The target, a bacterial D,D-heptose 1,7-bisphosphate phosphatase: MKNKAIFLDRDGVLNRVTVVDGVPQSAKSLSEFIMFDDVPDALDALKKMGFLLIVITNQPDVARGTIKKEAVEDIHHYLKKKFPIDAIYSCYHDNKDACDCRKPKSGLITDAAKYYNISLRSSFVIGDRWKDMLAGKNAQCRTIFLDAGYAETKKHTVVADCVVRSLKEAVEWISALTSE

The starting design, a minibinder of 67 residues: RRDYRERWNFGVYKRTDSGEYEILARVEIYRRRDGSYRIKILEIASPNATEEEVRRILRDFLRLLEQ

This is the structural model for those sequences.
């Protein structure tokens, strides 16, 4: 029997981001890491539905030198210690690196699916960027776009299974589908 | 005769001037065994949306999937 998973973006889904010149910025340290209020209960609810919870995040600021890798790992250690997150997969590559793991590519999702014996067709991707929707679709997951309200986004169209405004709403949509 | 490997149901959404996303259409996408796609528009949900606009958005989306 294969497992099912929720693949979660970190920034803008689990934690608040600062927008500078229209660009969301990752938290530079654990002290700047502020989770959305609905996230703890949402993660518990998803876990109770039998999902593995797997974070998939691009962290190119490590390659760019604007965030220390140790700071990213501190945040991820905190997340795994405090919440029912089964795994965190990070791509530290920049845009110009020729890797398979940086979203919109699906390498981190497919690696996790192989390791945890996950049925991707029974799994969901939740993200706040178009790259998340592409990574999820490339991996054959259902896709949920979380509308964080960024007025400066350049993407005017979204193709997704669902658009929600919070992780709580995503949980409600998933629950309605899986209780059939 | 059906030659589909996969079938998907999607919403096609467009960002309004207020920053909110509104649905233009509900669609089904079928991936054939040769890797090509068939697009079926189930509903045009916006009065100003056209099938041509929706198909263009979906073709652009599908091209990005192939990268």
């Amino acid at each position: 029997m294969k497992n099912k998973a929720i693949f979660l973006d970190r920034d803008g889904v689990l934690n608040r981001v600062t927008v500078v010149d229209g660009v969301p910025q990752s938290a530079k340290s654990l002290s700047e890491f502020i989770m959305f209020d609905d996230v703890p209960d949402a993660l518990d609810a998803l876990k109770k539905m039998g999902f593995l919870l797997i974070v998939i995040t691009n962290q190119p600021d490590v390659a760019r030198g604007t965030i220390k890798k140790e700071a990213v790992e501190d945040i991820h250690h905190y997340l795994k210690k405090k919440f029912p997150i089964d795994a965190i997969y990070s791509c530290y590559h920049d845009n110009k690196d020729a890797c398979d793991c940086r979203k919109p590519k699906s390498g981190l999702i497919t690696d996790a699916a192989k390791y945890y014996n996950i049925s991707l067709r029974s799994s969901f991707v939740i993200g706040d960027r178009w790259k998340d929707m592409l990574a999820g679709k490339n991996a054959q997951c259902r896709t949920i776009f979380l509308d964080a309200g960024y007025a400066e986004t350049k993407k005017h169209t979204v193709v997704a299974d669902c658009v929600v405004r919070s992780l709580k709403e995503a949980v409600e949509w998933i629950s309605a589908l899986t209780s059939e | 005769r059906r030659d589909y490997r996969e079938r998907w149901n999607f919403g096609v959404y467009k960002r309004t001037d207020s920053g909110e996303y509104e649905i233009l259409a509900r669609v089904e996408i079928y991936r054939r065994r040769d890797g090509s796609y068939r697009i079926k528009i189930l509903e045009i949900a916006s009065p100003n949306a056209t099938e041509e606009e929706v198909r263009r958005i979906l073709r652009d989306f599908l091209r990005l999937l192939e990268q």

The site combined an extended stretch of the target, H156 to V163, with a neighboring helix carrying W130, L134, K137 and N138. The binder's first strand paired with that stretch through backbone hydrogen bonds from G11, Y13 and R15. Y21 reached over from its second strand, and its helix brought I57, L58, F61 and L65 against the target's T157, V159 and L134. Throughout, residues numbered above 100 are the target's and the rest are the binder's.

All structures and binding outcomes here were computed by a model, and none was measured. Each round made one or more swaps in the parent, the best design up to that point.

In round 1, W8R was predicted to be harmless, and the parent was kept. The tryptophan, on the first strand, had rested against K137, Q140 and C141, whereas the arginine found no lasting partner. Since the ring could be given up without evident cost, this contact probably contributed little.

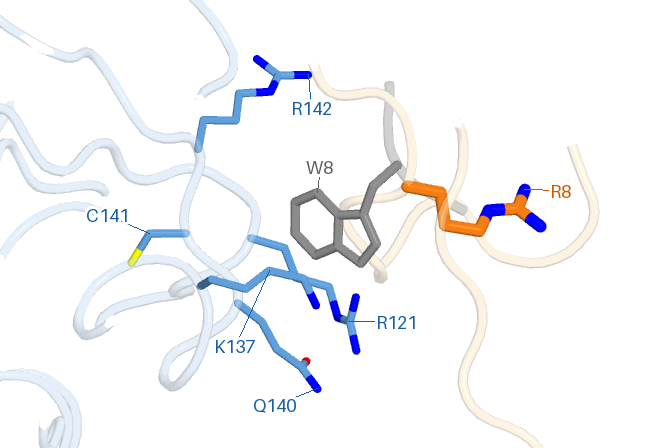
W8R near the target's K137, Q140 and C141, with the old side chain gray, the new one orange and the target's residues blue. In every panel, a dashed line is a polar contact in that particular model; the text counts only contacts that most of the models share.

Round 2 tried L65T, which made neither a better nor a poorer predicted binder and was not carried forward. Near the end of the binder's helix, leucine had touched L134. The smaller, more polar threonine still did so and also met K137, so the position did not seem to require a large hydrophobic group.

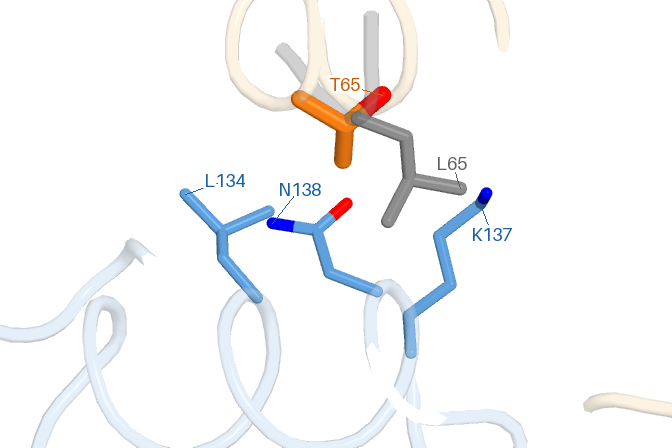
L65T beside the target's L134, K137 and N138.

Y13W/Y21M, in round 3, gave a better predicted binder and became the parent. W13 kept the backbone bond to V158 and the contact with V163, while its larger ring also lay against V158 and C162. It added a hydrogen bond to the backbone of A160, for which the indole NH is a natural donor. M21 stayed on V158 and V163 but lost the tyrosine's contact with D147 and its bond to the K155 backbone. Fuller coverage of this nonpolar patch may explain the gain, though neither swap was tested alone.

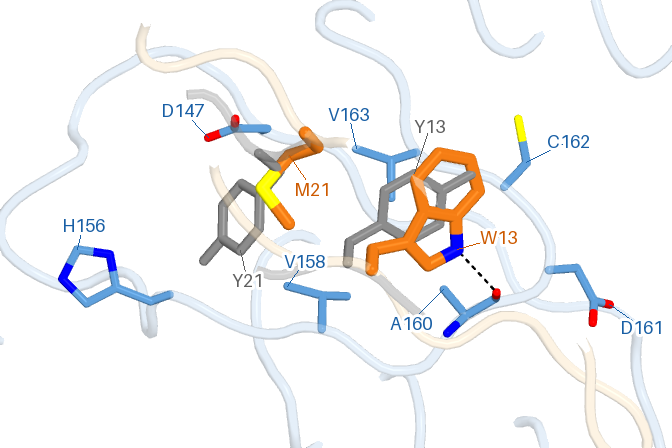
Y13W/Y21M with the target's D147, V158, A160, C162 and V163.

The predictions found R5I/E20I harmless in round 4, and the parent stood. Position 5 had no steady hold on the target in either form. E20, on the second strand, had formed a salt bridge with R165, which the isoleucine only grazed. That ion pair appeared dispensable, as those exposed to water often are.

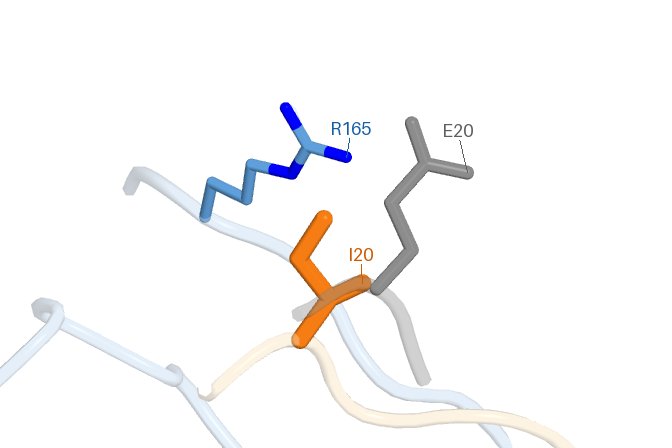
E20I next to the target's R165.

Round 5 combined G11V/W13F/F61V and yielded a poorer predicted binder. The model could not place it reliably, so only the parent's contacts offered clues. G11 had paired with A160, W13 had covered the patch around V163, and F61 had leaned on L134 and V159. Phenylalanine lacks the indole's donor and valine has less reach than the ring at 61, so either could have loosened the fit, as could a branched residue at 11.

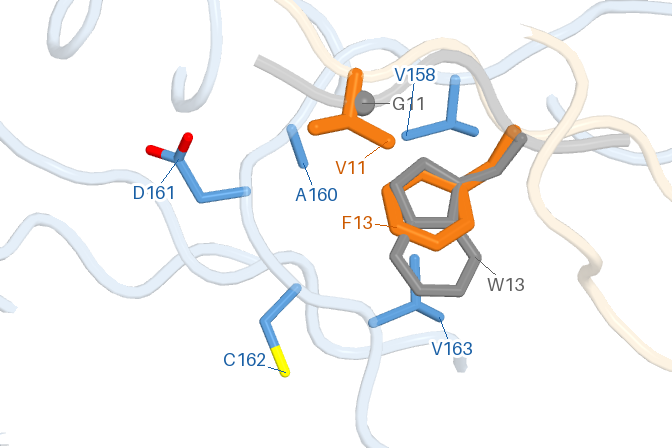
G11V and W13F along the target's V158, A160, D161, C162 and V163.

F10A/W13I/R15E was predicted to be very harmful in round 6, and its position on the target was uncertain. In the parent, F10 lay against K137 and V159, while R15 bonded to the backbone of H156, rested on that residue and formed a salt bridge with D147. The swaps removed two aromatic rings and put an acid where it might repel D147. Their shares of the damage could not be separated.

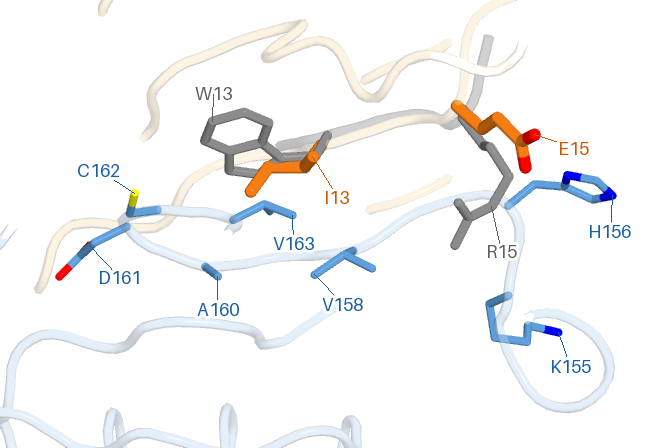
W13I and R15E, laid onto the parent's pose, with the target's H156, V158, A160 and V163.

A much poorer predicted binder also came from W13M/E20S/R26L in round 7. No dependable arrangement emerged. Gone were the indole, the salt bridge from E20 to R165, and a hydrogen bond from R26 on the second strand to the backbone of D161. Because round 4 had tolerated losing the salt bridge, suspicion fell more on the other two swaps. Methionine is hydrophobic but offers neither a broad flat face nor a side-chain donor.

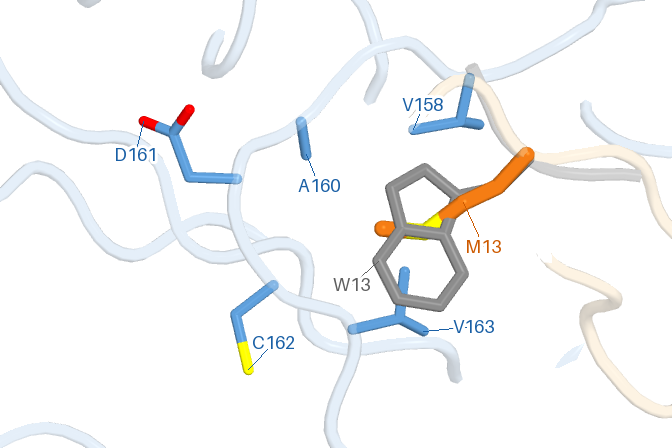
W13M beside the target's V158, A160, C162 and V163.

In round 8, R15T/M21D/F61M proved strongly harmful to predicted binding and left the docking unresolved. Threonine could not reproduce the arginine's ion pair with D147. Aspartate brought a charge to where M21 had lain against V158 and V163, and a flexible chain replaced the ring that had met L134 and V159. Burying an acid against valines is generally costly, but any of the three might have contributed.

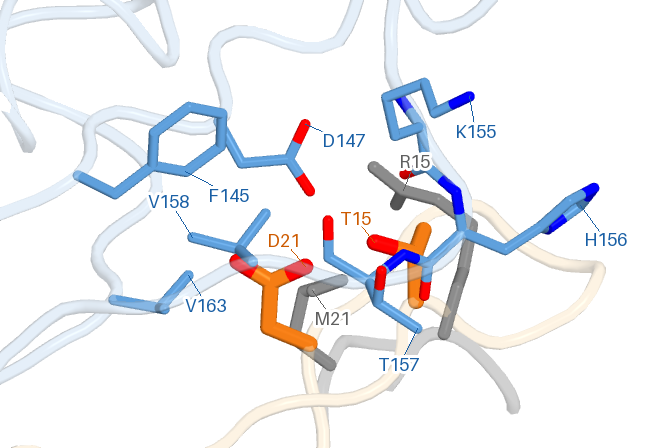
R15T and M21D, laid onto the parent's pose, near the target's D147, H156, V158 and V163.

R26H, alone in round 9, was predicted to be harmless and was not adopted. The shorter histidine lost the bond to the D161 backbone, while L58 in the binder's helix came against V159. That bond was apparently optional, which made W13M the likelier culprit in round 7, although leucine at 26 was never tested by itself.

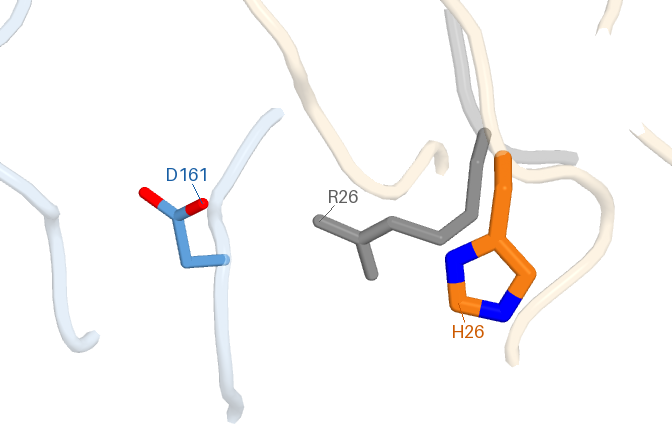
R26H near the target's D161.

Round 10 introduced N9Y/R15E/L64Y, a far poorer predicted binder. The model settled on no trustworthy complex. In the parent, N9 had made a hydrogen bond involving backbone with K137, and L64 had touched W130, so bulky tyrosines might have crowded the target's helix. The charge reversal at 15, shared with round 6, again removed the partner of D147 and was another plausible cause.

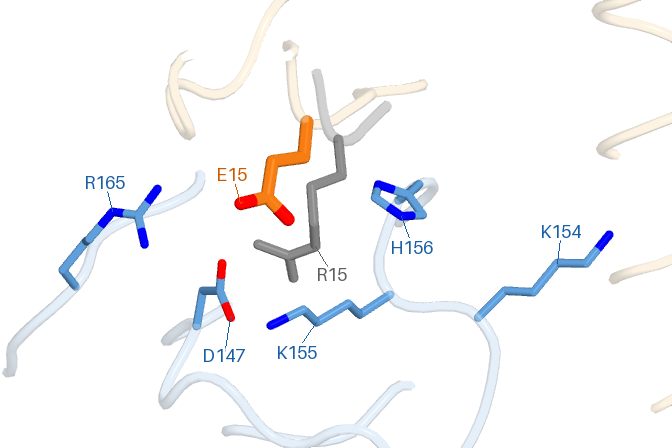
R15E among the target's D147, K155 and H156.

With R15H/L64Y/L65F, round 11 was predicted to be harmful as well, and the parent remained. The binding geometry was again in doubt. Histidine is shorter than arginine and mostly uncharged, making it a weak substitute opposite D147, and aromatic rings replaced the leucines that had met W130 and L134. Every replacement of R15 had accompanied a loss, but always alongside other swaps.

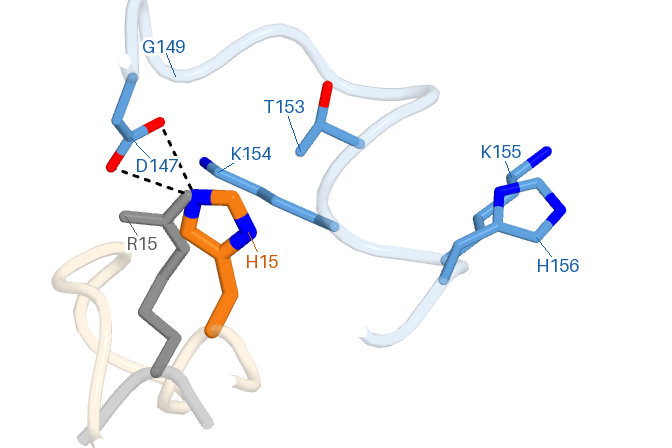
R15H with the target's D147, K155 and H156.

L65N made a better predicted binder in round 12 and was carried forward. The leucine's contact with L134 gave way to a hydrogen bond between the asparagine and N138. Elsewhere, L58 gained contact with V159 and K14 left T157. An amide can both donate and accept hydrogen bonds, and engaging N138, which threonine had not done, may have secured this end of the binder's helix.

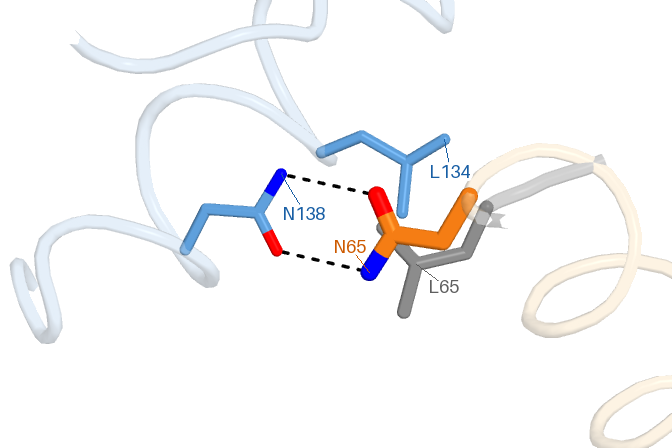
L65N beside the target's L134 and N138.

Round 13 tested F10M, which was predicted to be helpful and gave the next parent. Methionine preserved the contacts with K137 and V159 but dropped those the phenylalanine had with A160 and D161, and the binder's R31 gained a hydrogen bond to N138. A flexible chain may have fitted between the target's helix and strand more comfortably than a rigid ring, although the contacts alone did not establish why.

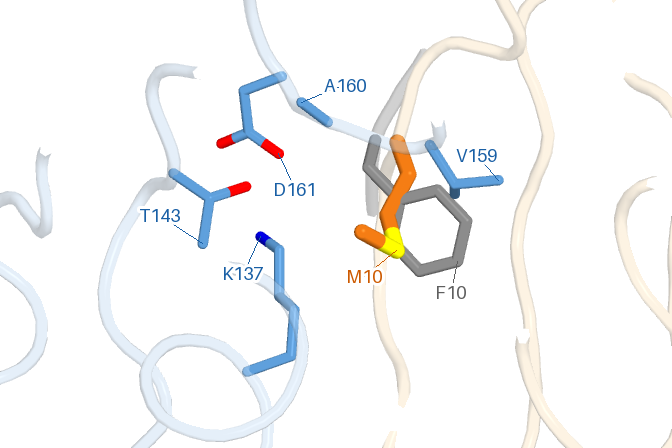
F10M among the target's K137, V159, A160 and D161.

In round 14, G11Q/T16N/I29V produced a better predicted binder, and all three swaps were retained. Q11 kept the strand pairing with A160 and added a hydrogen bond to the backbone of D161, which R26 relinquished. Positions 16 and 29 had no steady target contact before or after. The binder's D60 and F61 also reached W130, and K14 returned to T157. Glutamine supplied the most direct explanation, but it was not isolated. Position 11 clearly had room for more than glycine.

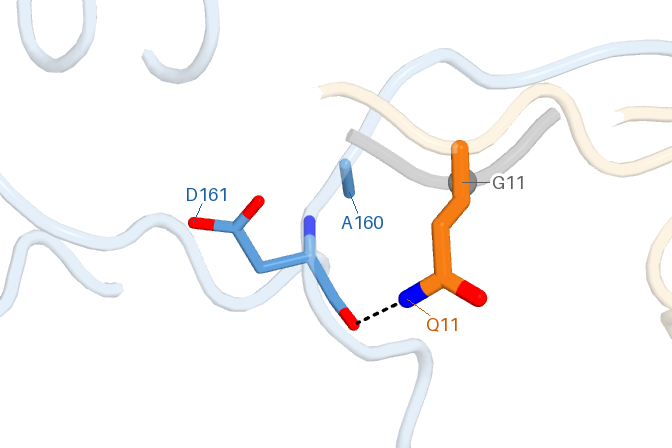
G11Q with the target's A160 and D161.

V12A/R31A, in round 15, was harmless by prediction and left the parent in place. V12 had only brushed V158 and V159, and alanine still brushed V158. R31 lost its bond to N138, while the binder's E6 formed one with Q140. Neither original side chain seemed essential, which cast doubt on the R31 bond as the source of the gain in round 13.

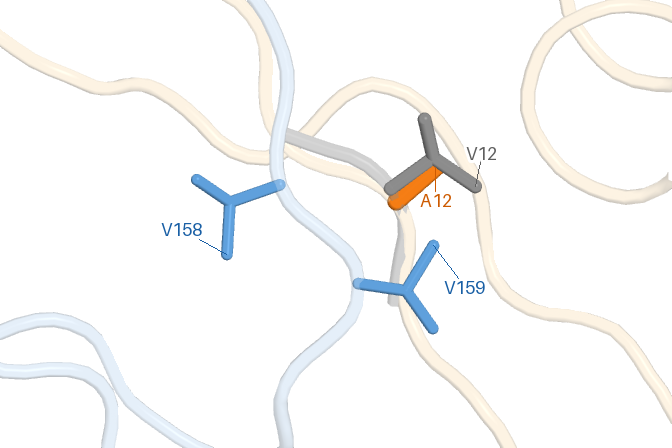
V12A near the target's V158 and V159.

Round 16 brought K14R/E20R/N65M, a poorer predicted binder that was set aside. R14 touched H156 and T157 just as lysine had, and R20 approached the like charge of R165. M65 exchanged the asparagine's hydrogen bond for contact across L134, K137 and N138. Along the paired strand, Q11 lost its bond to D161 and R15 shifted a bond from the K155 backbone to that of T153, while L58 left V159. These losses may have outweighed new contacts from W8 to Q140 and from F61 to K137.

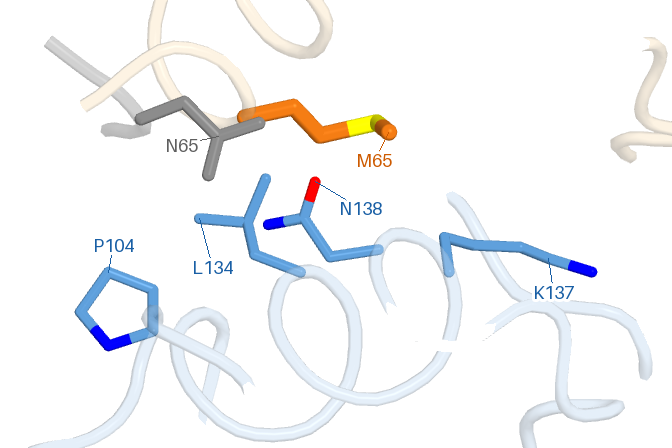
N65M with the target's L134, K137 and N138.

Taken alone in round 17, E20R was predicted to be harmless, and the parent was unchanged. Neither the glutamate nor the arginine held the target steadily in this comparison. W8 lost a bond to the K137 backbone and M21 slipped from V158, without evident penalty. The charge reversal by itself was therefore unlikely to explain round 16.

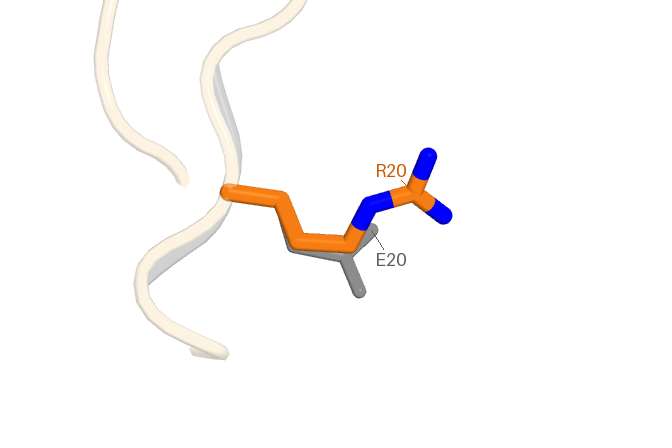
E20R, with no target residue close enough to be drawn.

E20R/V27N/N65M gave a better predicted binder in round 18 and replaced the parent. M65 spread over L134, K137 and N138 and made a hydrogen bond involving backbone with N138. R20 lay against R165 despite their like charges, and position 27 had no steady target contact in either form. The binder's W8, W13 and M21 gained contact with Q140, A160 and H156 respectively, while D60 left W130. The design differed from that of round 16 only in keeping K14 and carrying N27, so either K14R had hurt, V27N had helped indirectly, or both. Methionine at 65 could not take the credit alone.

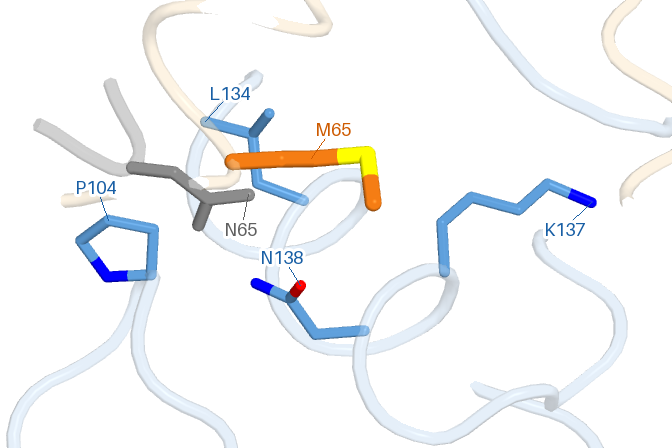
N65M alongside the target's P104, L134, K137 and N138.

The design from round 18 was the best overall, a far better predicted binder than the start, with a confidently modelled interface. It carried F10M/G11Q/Y13W/T16N/E20R/Y21M/V27N/I29V/L65M.

Its sequence: RRDYRERWNMQVWKRNDSGRMEILARNEVYRRRDGSYRIKILEIASPNATEEEVRRILRDFLRLMEQ

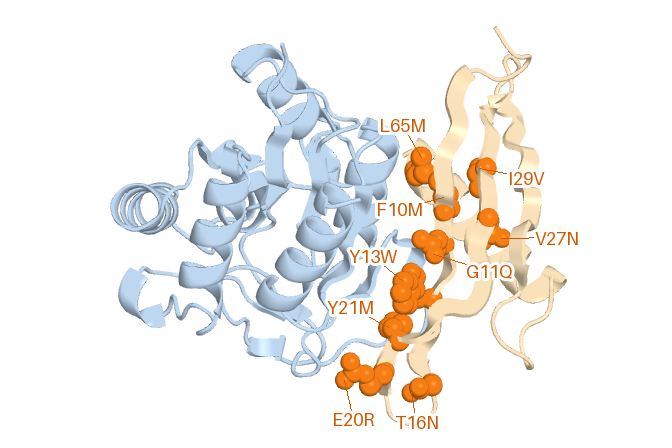
The final complex, with the target pale blue, the binder pale orange and the side chains that differ from the start as orange spheres.

On this target, the predictions favored a strand paired through binder positions 11, 13 and 15 with A160, V158 and H156. Its preferred side chains were methionine at 10 against K137 and V159, glutamine at 11 within reach of the D161 backbone, tryptophan at 13 over V158, C162 and V163, and arginine at 15 opposite D147. Methionine at 21 extended the nonpolar cover. On the binder's helix, the favored designs kept hydrophobic residues at 57 and 58, phenylalanine at 61 and leucine at 64, facing T157, V159, L134 and W130. Position 65 did best when it engaged N138, as asparagine or, in the right company, methionine. Positions 5, 8, 12, 20, 26 and 31 tolerated the changes that were made to them in the harmless rounds.

The predictions argued against smaller residues at 13, replacing R15, an acid at 21, giving up the ring at 61, tyrosine at 64 and possibly arginine at 14. Each of those warnings came from combined swaps, so they were firmest at 13 and 15, where several different replacements all accompanied poorer predicted binding.